# Tuning a helical minibinder against RimI

A phenylalanine sits on a strand near the N-terminus of RimI, at the edge of a hydrophobic patch that runs onto a neighboring helix. Farther along that helix, the surface turns acidic. This mixed site is where our 65-residue minibinder is modelled to dock on RimI, a ribosomal protein S18 acetylase from Bacteroidota.

Target sequence: MPFTGFSFFELHAATIIKPFECGDTDLNGFLNDKAIPYKKDLLATTYILENENKTIAYLSIYNDALAVQENQFASKTAFKRWIKEILSHRKRHLRQFPAIKIGRLAVCETTKKERKGIGKALVNFVIDLALEQNNKCACQLLTVDAYEKSLGFYEKLGFKFLSENDNGEDTRQMFYDLRPLMNTLNED

Starting binder: MEVELRGFSEPQVWKFFYKYGRRLRRKSSDDNDFFFSFFFAFFFANLLELWQKNGGRLTLYILPV

A model of the two together, with the target as the first chain:
Amino acid sequence: MPFTGFSFFELHAATIIKPFECGDTDLNGFLNDKAIPYKKDLLATTYILENENKTIAYLSIYNDALAVQENQFASKTAFKRWIKEILSHRKRHLRQFPAIKIGRLAVCETTKKERKGIGKALVNFVIDLALEQNNKCACQLLTVDAYEKSLGFYEKLGFKFLSENDNGEDTRQMFYDLRPLMNTLNED
Amino acid sequence: MEVELRGFSEPQVWKFFYKYGRRLRRKSSDDNDFFFSFFFAFFFANLLELWQKNGGRLTLYILPV
Repeated sequence: MPFTGFSFFELHAATIIKPFECGDTDLNGFLNDKAIPYKKDLLATTYILENENKTIAYLSIYNDALAVQENQFASKTAFKRWIKEILSHRKRHLRQFPAIKIGRLAVCETTKKERKGIGKALVNFVIDLALEQNNKCACQLLTVDAYEKSLGFYEKLGFKFLSENDNGEDTRQMFYDLRPLMNTLNED
Repeated sequence: MEVELRGFSEPQVWKFFYKYGRRLRRKSSDDNDFFFSFFFAFFFANLLELWQKNGGRLTLYILPV
């Protein structure tokens, strides 16, 4: 079995965090110093993949609203086209869209070399979780503020860029529209 | 159980994997044990990629639920 000795669970106040190193100080520090306080304050939910010795990967998510403004687009026409795409019917001027944000997703350095697909699996786990959330509270999108090195990863998974105006910035806003998959799941 | 994923659109392949995986996950008794959910998400991601590489065709021999 490829994951013998692994566990995957939601972090809580009593969780003992095993050593984790992904090559990014901010991502390392969040898990070690902030993930438990954020859980306690209801700011983020963190899921941990670990084996007997170390943390292999983690995912932190939270509820968010993707706020969309005209000035994020190259033109008023581009903005209106985006709104038209994301809304099937226009009854109001919606500019905030219910979402789950992938706040952080990190895989340890050694496991990235030896075992591919963990990040993809974490995103698929979030997609399933977000689809299920619609049974209780509306969630149209997944969102992420993706670093340059991760843009290709999310794009291959079906995420799209929100706008062209953040091209070249440290992070870019990306989203995944859950509606096509939800509509297919609801068909007989 | 034998399942053939031929003639499906990509969203229909996703539908199959999510419905099957949710049936399997309902057997977990530990509210904070998500290992099966992770393993399932990993497993289907790999199978979806294989289905795409085989021109939208894949036959599976999987546990009935």

Every structure and every effect on binding here is computed, and none is measured.

The binder starts out using two helices. Helix 1 lays Trp14 and Tyr18 against the target and points Arg22 and Arg25 at the acidic stretch, formed by target Asp128 and Glu132. Helix 2 covers the hydrophobic patch with Phe34, Phe35, Phe38, Phe39 and Phe42. Each mutant is made from the running best and compared with it. Mutations always refer to the binder.

## Gln52→Arg

Gln52→Arg ranks lower than the starting design. Gln52, on helix 2, has no lasting contact with the target, and the mutant cannot be placed with confidence. The contacts offer no explanation, and the mutation is dropped.

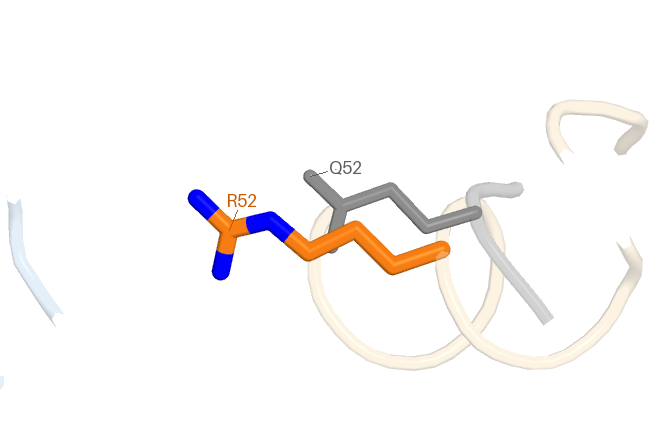
Gln52→Arg, with the old side chain in gray and the new one in orange; target residues, blue in these close-ups, are too distant to appear here. These views use one predicted model apiece and draw its polar contacts as dashes; a bond that most other predictions lack is treated as absent in the text.

## Phe38→Trp

Phe38→Trp is predicted to weaken binding. Phe38 sits in the middle of the hydrophobic patch, among target Phe3, Phe8, Leu49, Ile118, Ala121 and Leu122. With tryptophan there, no reliable binding arrangement emerges. The pocket may be too snug for a larger ring system, and Phe38 stays.

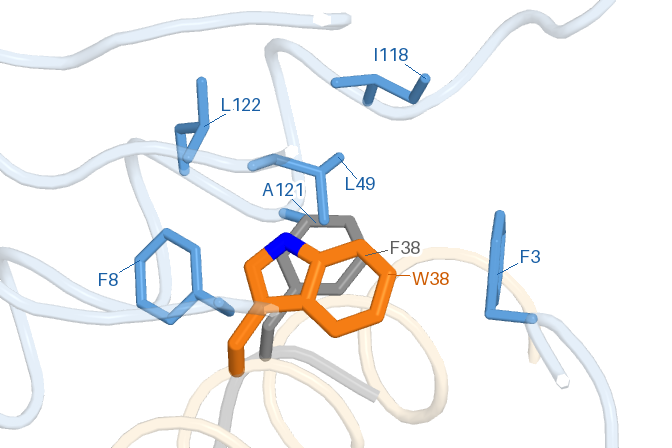
Phe38→Trp among target Phe3, Phe8, Leu49, Ile118, Ala121 and Leu122.

## Asp33→Asn

With Asp33→Asn, the design is predicted to bind worse. Asp33, early in helix 2, only grazes target Phe8. Asparagine keeps its shape and removes its charge, yet the mutant's placement becomes uncertain. So faint a contact does not account for that, and the starting design remains the running best.

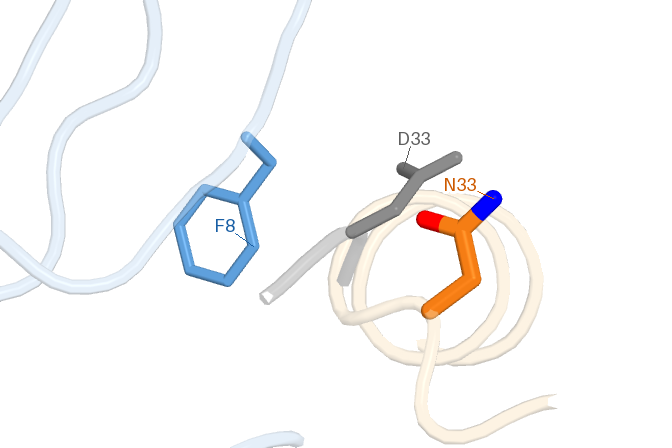
Asp33→Asn beside target Phe8.

## Arg22→Lys and Ala45→Ser

Together, Arg22→Lys and Ala45→Ser rank about level with the running best. Arg22 forms salt bridges with target Asp128 and Glu132, while lysine reaches only Glu132. On helix 2, Ala45 rests against target Lys120, and serine instead hydrogen-bonds to target Asn124.

Nearby, binder Tyr18 trades its hydrogen bond to the target Asn124 backbone for one to Glu132, and binder Arg25 loses its salt bridge. Gains and losses may simply cancel. Neither mutation is kept.

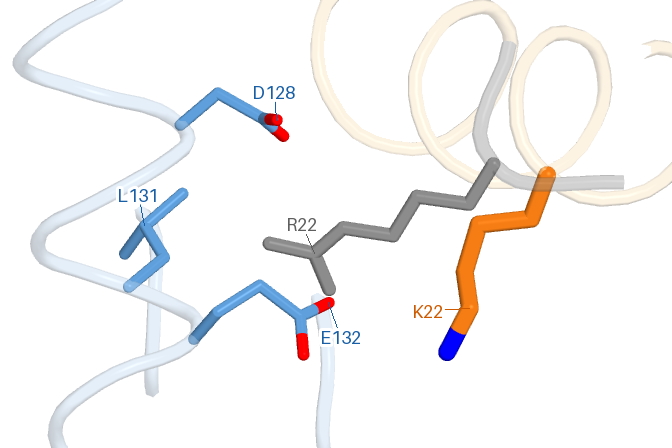
Arg22→Lys with target Asp128, Leu131 and Glu132.

## Tyr18→Phe and Phe39→Leu

The mutant carrying Tyr18→Phe and Phe39→Leu is predicted to bind more tightly. Removing the hydroxyl at position 18 costs the hydrogen bond to the target Asn124 backbone. The ring still meets target Ile127 and Asp128, and now also Leu131, Leu181 and Leu185, nonpolar company that suits phenylalanine.

Leu39 keeps the old contacts with target Met1 and Phe3 but gives up Pro2, which binder Phe43 picks up. Broader hydrophobic contact could explain the gain, though the two mutations cannot be separated. Both enter the running best.

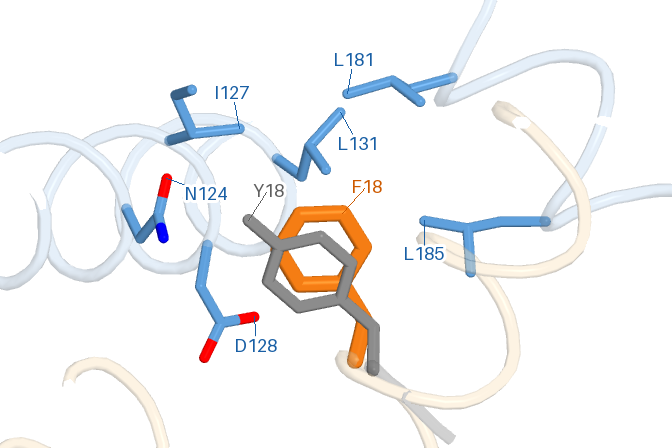
Tyr18→Phe with target Asn124, Ile127, Asp128, Leu131, Leu181 and Leu185.

## Gly21→Lys, Phe34→Ala and Ala45→Ser

Combining Gly21→Lys, Phe34→Ala and Ala45→Ser is predicted to strengthen binding greatly. Gly21 offers the target nothing, whereas lysine forms a salt bridge with target Asp128. Lysine also generally suits a helix better than glycine does. Ser45 stays against target Lys120 and adds a hydrogen bond to Asn124.

Position 34 loses contacts. Phenylalanine lies against target Phe8, Phe9, Tyr47 and Phe125, with a backbone hydrogen bond to Phe8, and alanine keeps only a light hold on Phe8. The new polar pairings may outweigh that loss, or the smaller residue may help the helix settle. No single mutation can claim the credit, and all three go forward.

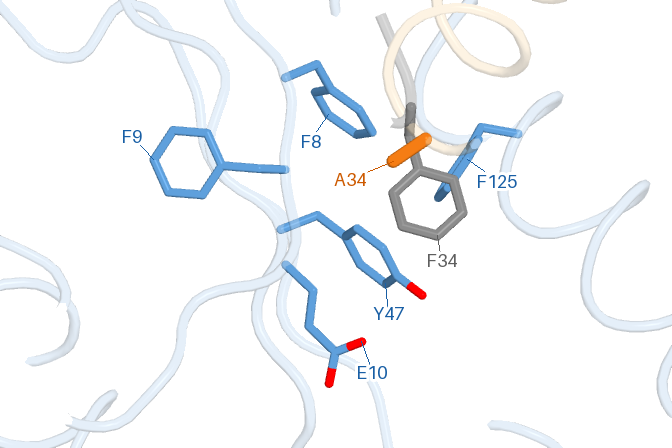
Phe34→Ala with target Phe8, Phe9, Glu10, Tyr47 and Phe125.

## Ala34→Tyr and Leu39→Ala

Ala34→Tyr with Leu39→Ala leaves predicted binding essentially unchanged. Tyr34 extends beyond target Phe8 to Tyr47 and Phe125, and hydrogen-bonds to Glu10. Meanwhile, shortening Leu39 removes its contact with target Phe3. One change might offset the other, or both might matter little. The running best keeps Ala34 and Leu39.

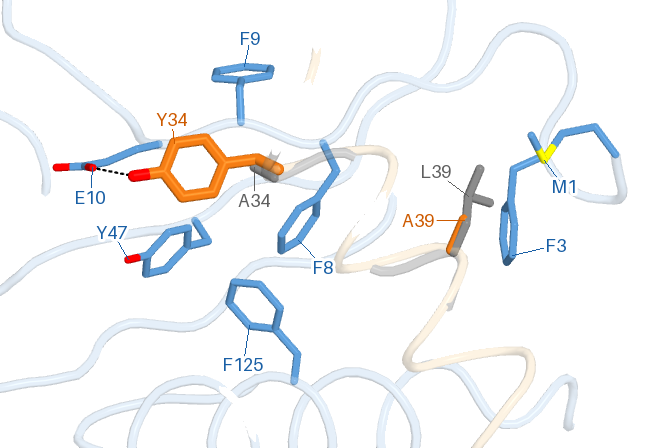
Ala34→Tyr and Leu39→Ala with target Met1, Phe3, Phe8, Phe9, Glu10, Tyr47 and Phe125.

## Phe18→Tyr and Asp30→Ile

Phe18→Tyr plus Asp30→Ile ranks higher. In the running best, the ring at position 18 now lies against target Asp128, Glu132 and Leu185. Tyrosine lets go of Asp128, keeps the other two and hydrogen-bonds to Glu132. Position 30, in a loop, makes no steady target contact before or after.

The restored hydroxyl has a different partner than it had at the start, which may be why tyrosine suits this setting. An indirect effect of Ile30 is also possible. Both mutations are kept.

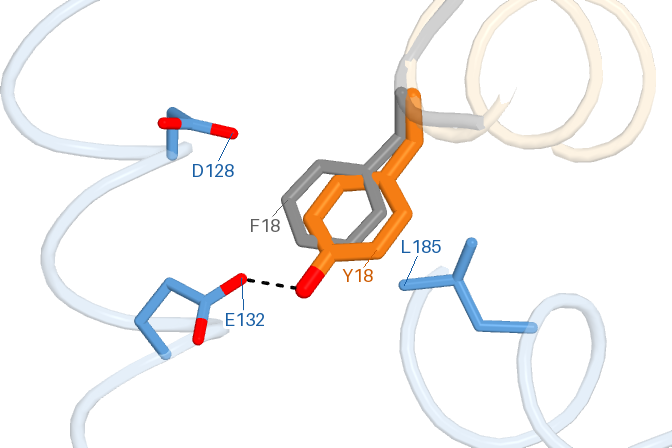
Phe18→Tyr with target Asp128, Glu132 and Leu185.

## Gln12→Glu

Gln12→Glu makes no real difference to the ranking. Either side chain merely brushes target Thr184 from helix 1, so the added negative charge finds no partner. Gln12 stays.

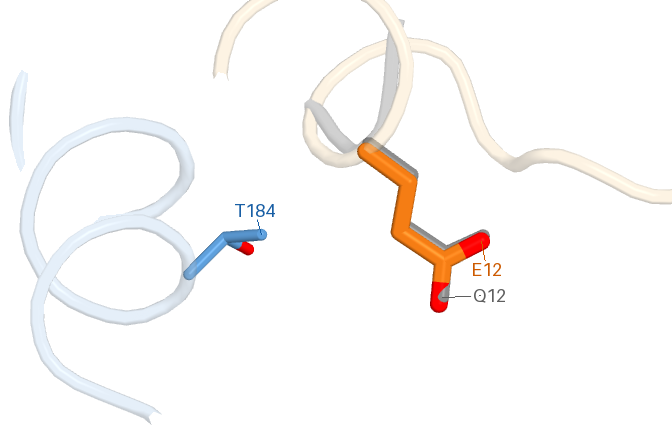
Gln12→Glu near target Thr184.

## Phe44→Tyr

On its own, Phe44→Tyr is predicted to bind much more weakly. Phe44, on helix 2, hardly reaches target Asn124. Tyrosine makes fuller contact with it but gains no hydrogen bond, and binder Phe42 loses touch with target Ile118. A hydroxyl without a partner could be costly, although these modest shifts do not clearly explain so large a drop. The mutation is discarded.

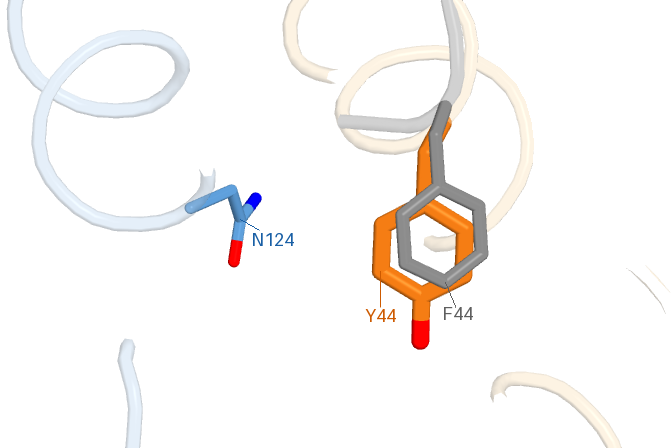
Phe44→Tyr beside target Asn124.

## Arg22→Lys

Arg22→Lys, this time alone, is predicted to bind better. In the running best, Arg22 no longer holds any steady contact with the target. Lysine forms a salt bridge with target Glu132, and binder Trp14 gains contact with target Leu131.

Earlier, when paired with Ala45→Ser, this mutation replaced an arginine that was already engaged. Here it replaces an idle one, which plausibly explains the different result. Lys22 joins the running best.

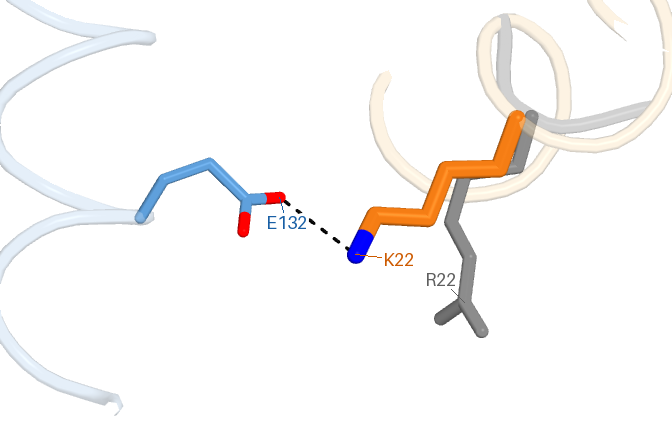
Arg22→Lys facing target Glu132.

## Phe38→Tyr and Ala41→Trp

The pair Phe38→Tyr and Ala41→Trp ranks far lower. Tyr38 keeps the same neighbors, target Phe3, Phe8, Leu49, Ala121 and Leu122, but brings a hydroxyl into nonpolar surroundings. Ala41 fits against target Asn124 and Phe125. Tryptophan leaves Phe125 and reaches Asp128, forming a hydrogen bond there.

Binder Trp14 rearranges its contacts too, and binder Tyr18 loses target Leu131. Burying a polar group or crowding the interface could each be responsible. Both mutations are dropped.

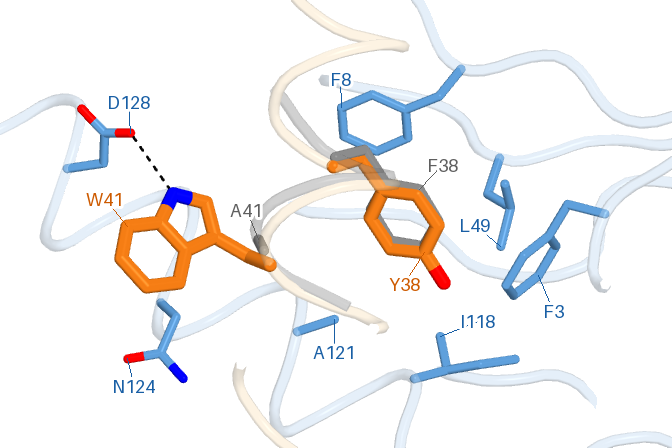
Phe38→Tyr and Ala41→Trp with target Phe3, Phe8, Leu49, Ile118, Ala121, Asn124 and Asp128.

## Phe8→Lys, Gln12→Glu and Lys19→Arg

With Phe8→Lys, Gln12→Glu and Lys19→Arg, the design is predicted to bind about as well as before. The binder's own position 8, in a loop, has no stable target contact with either side chain. Glu12 again just skims target Thr184.

Unlike the unengaged Lys19, Arg19 hydrogen-bonds to the backbone of target Leu185 and forms a salt bridge with Asp188. These bonds are at the target's C-terminal end, where flexibility and water may limit their value. None of the three mutations is kept.

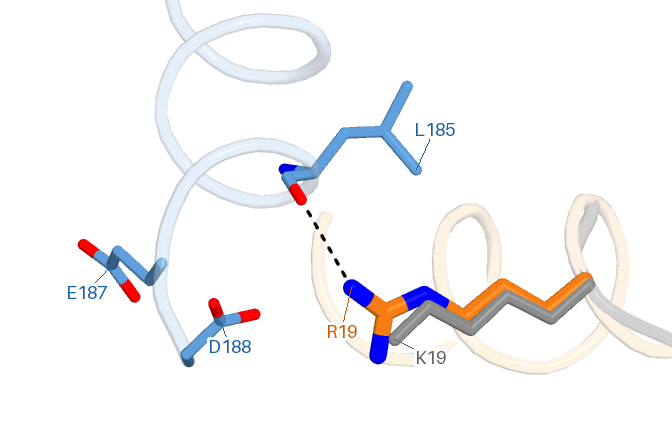
Lys19→Arg with target Leu185, Glu187 and Asp188.

## Ala34→Leu

Ala34→Leu is predicted to weaken binding sharply. Alanine touches only target Phe8, while leucine also reaches Phe9, Tyr47 and Phe125. Elsewhere, binder Trp14 loses target Leu131, Phe35 loses target Phe8, and Leu39 loses target Met1.

Size alone is an unlikely cause, since the larger tyrosine is tolerated alongside Ala39. Leucine's branched shape may nudge the binder out of position where a flat ring or a methyl group does not. Ala34 stays.

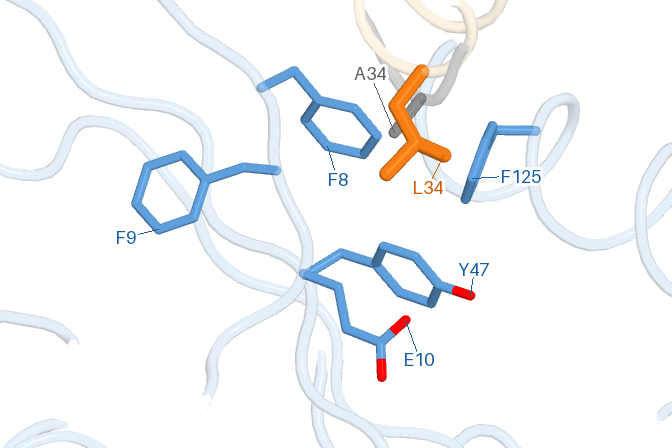
Ala34→Leu with target Phe8, Phe9, Glu10, Tyr47 and Phe125.

## Lys19→Arg and Asp33→Pro

Lys19→Arg and Asp33→Pro together rank about the same as the running best. Arg19 only brushes target Leu185 this time, which suggests its earlier bonds are not dependable. Neither aspartate nor proline at position 33 holds a target contact. Proline is often tolerated in a helix's first turn, which may apply here. Neither mutation is adopted.

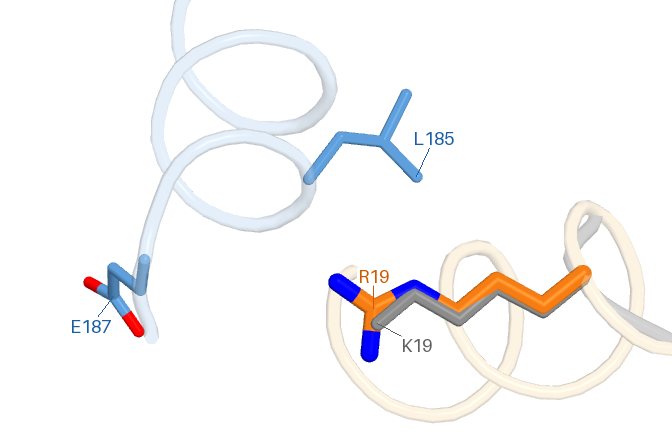
Lys19→Arg near target Leu185 and Glu187.

## The final design

The best design overall is the one produced by the lone Arg22→Lys mutation.

Final binder: MEVELRGFSEPQVWKFFYKYKKRLRRKSSIDNDAFFSFLFAFFFSNLLELWQKNGGRLTLYILPV

It differs from the start by Gly21→Lys, Arg22→Lys, Asp30→Ile, Phe34→Ala, Phe39→Leu and Ala45→Ser, with position 18 back at tyrosine. It ranks far higher than the starting design, and its interface is predicted with confidence.

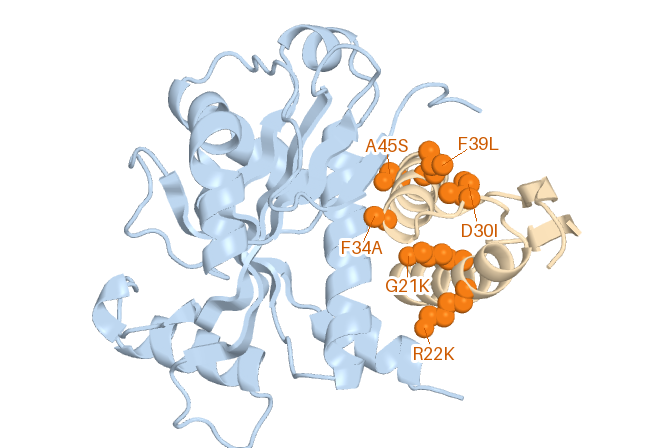
The final complex, with the target in pale blue, the binder in pale orange and side chains that differ from the start as orange spheres.

## What this target wants

On helix 2, the predictions favor a close-fitting hydrophobic face. Phe38 fills the pocket around target Phe3, Phe8, Leu49, Ala121 and Leu122, flanked by binder Phe35, Leu39 and Phe42. Small residues at binder positions 34, 37 and 41 meet target Phe8, Phe125 and Asn124. Farther along, binder Ser45 hydrogen-bonds to target Asn124, and binder Glu49 pairs with target Lys120.

On helix 1, they favor aromatic rings next to positive charges. Binder Trp14 and Tyr18 cover target Leu131 and its nonpolar neighbors, with the tyrosine hydroxyl bonded to Glu132. Binder Lys21 and Lys22 pair with target Asp128 and Glu132, respectively. Binder Pro11 and Lys15 hold the target's C-terminal region around Thr184.

The predictions argue against tryptophan at binder position 38, Tyr38 combined with Trp41, leucine at 34 and tyrosine at 44. Asn33 and Arg52 also rank lower in the starting design, for unclear reasons. Changes at positions 12 and 19 bring no evident gain. Throughout, a side chain's fit to its surroundings appears to matter more than how much of the target it touches.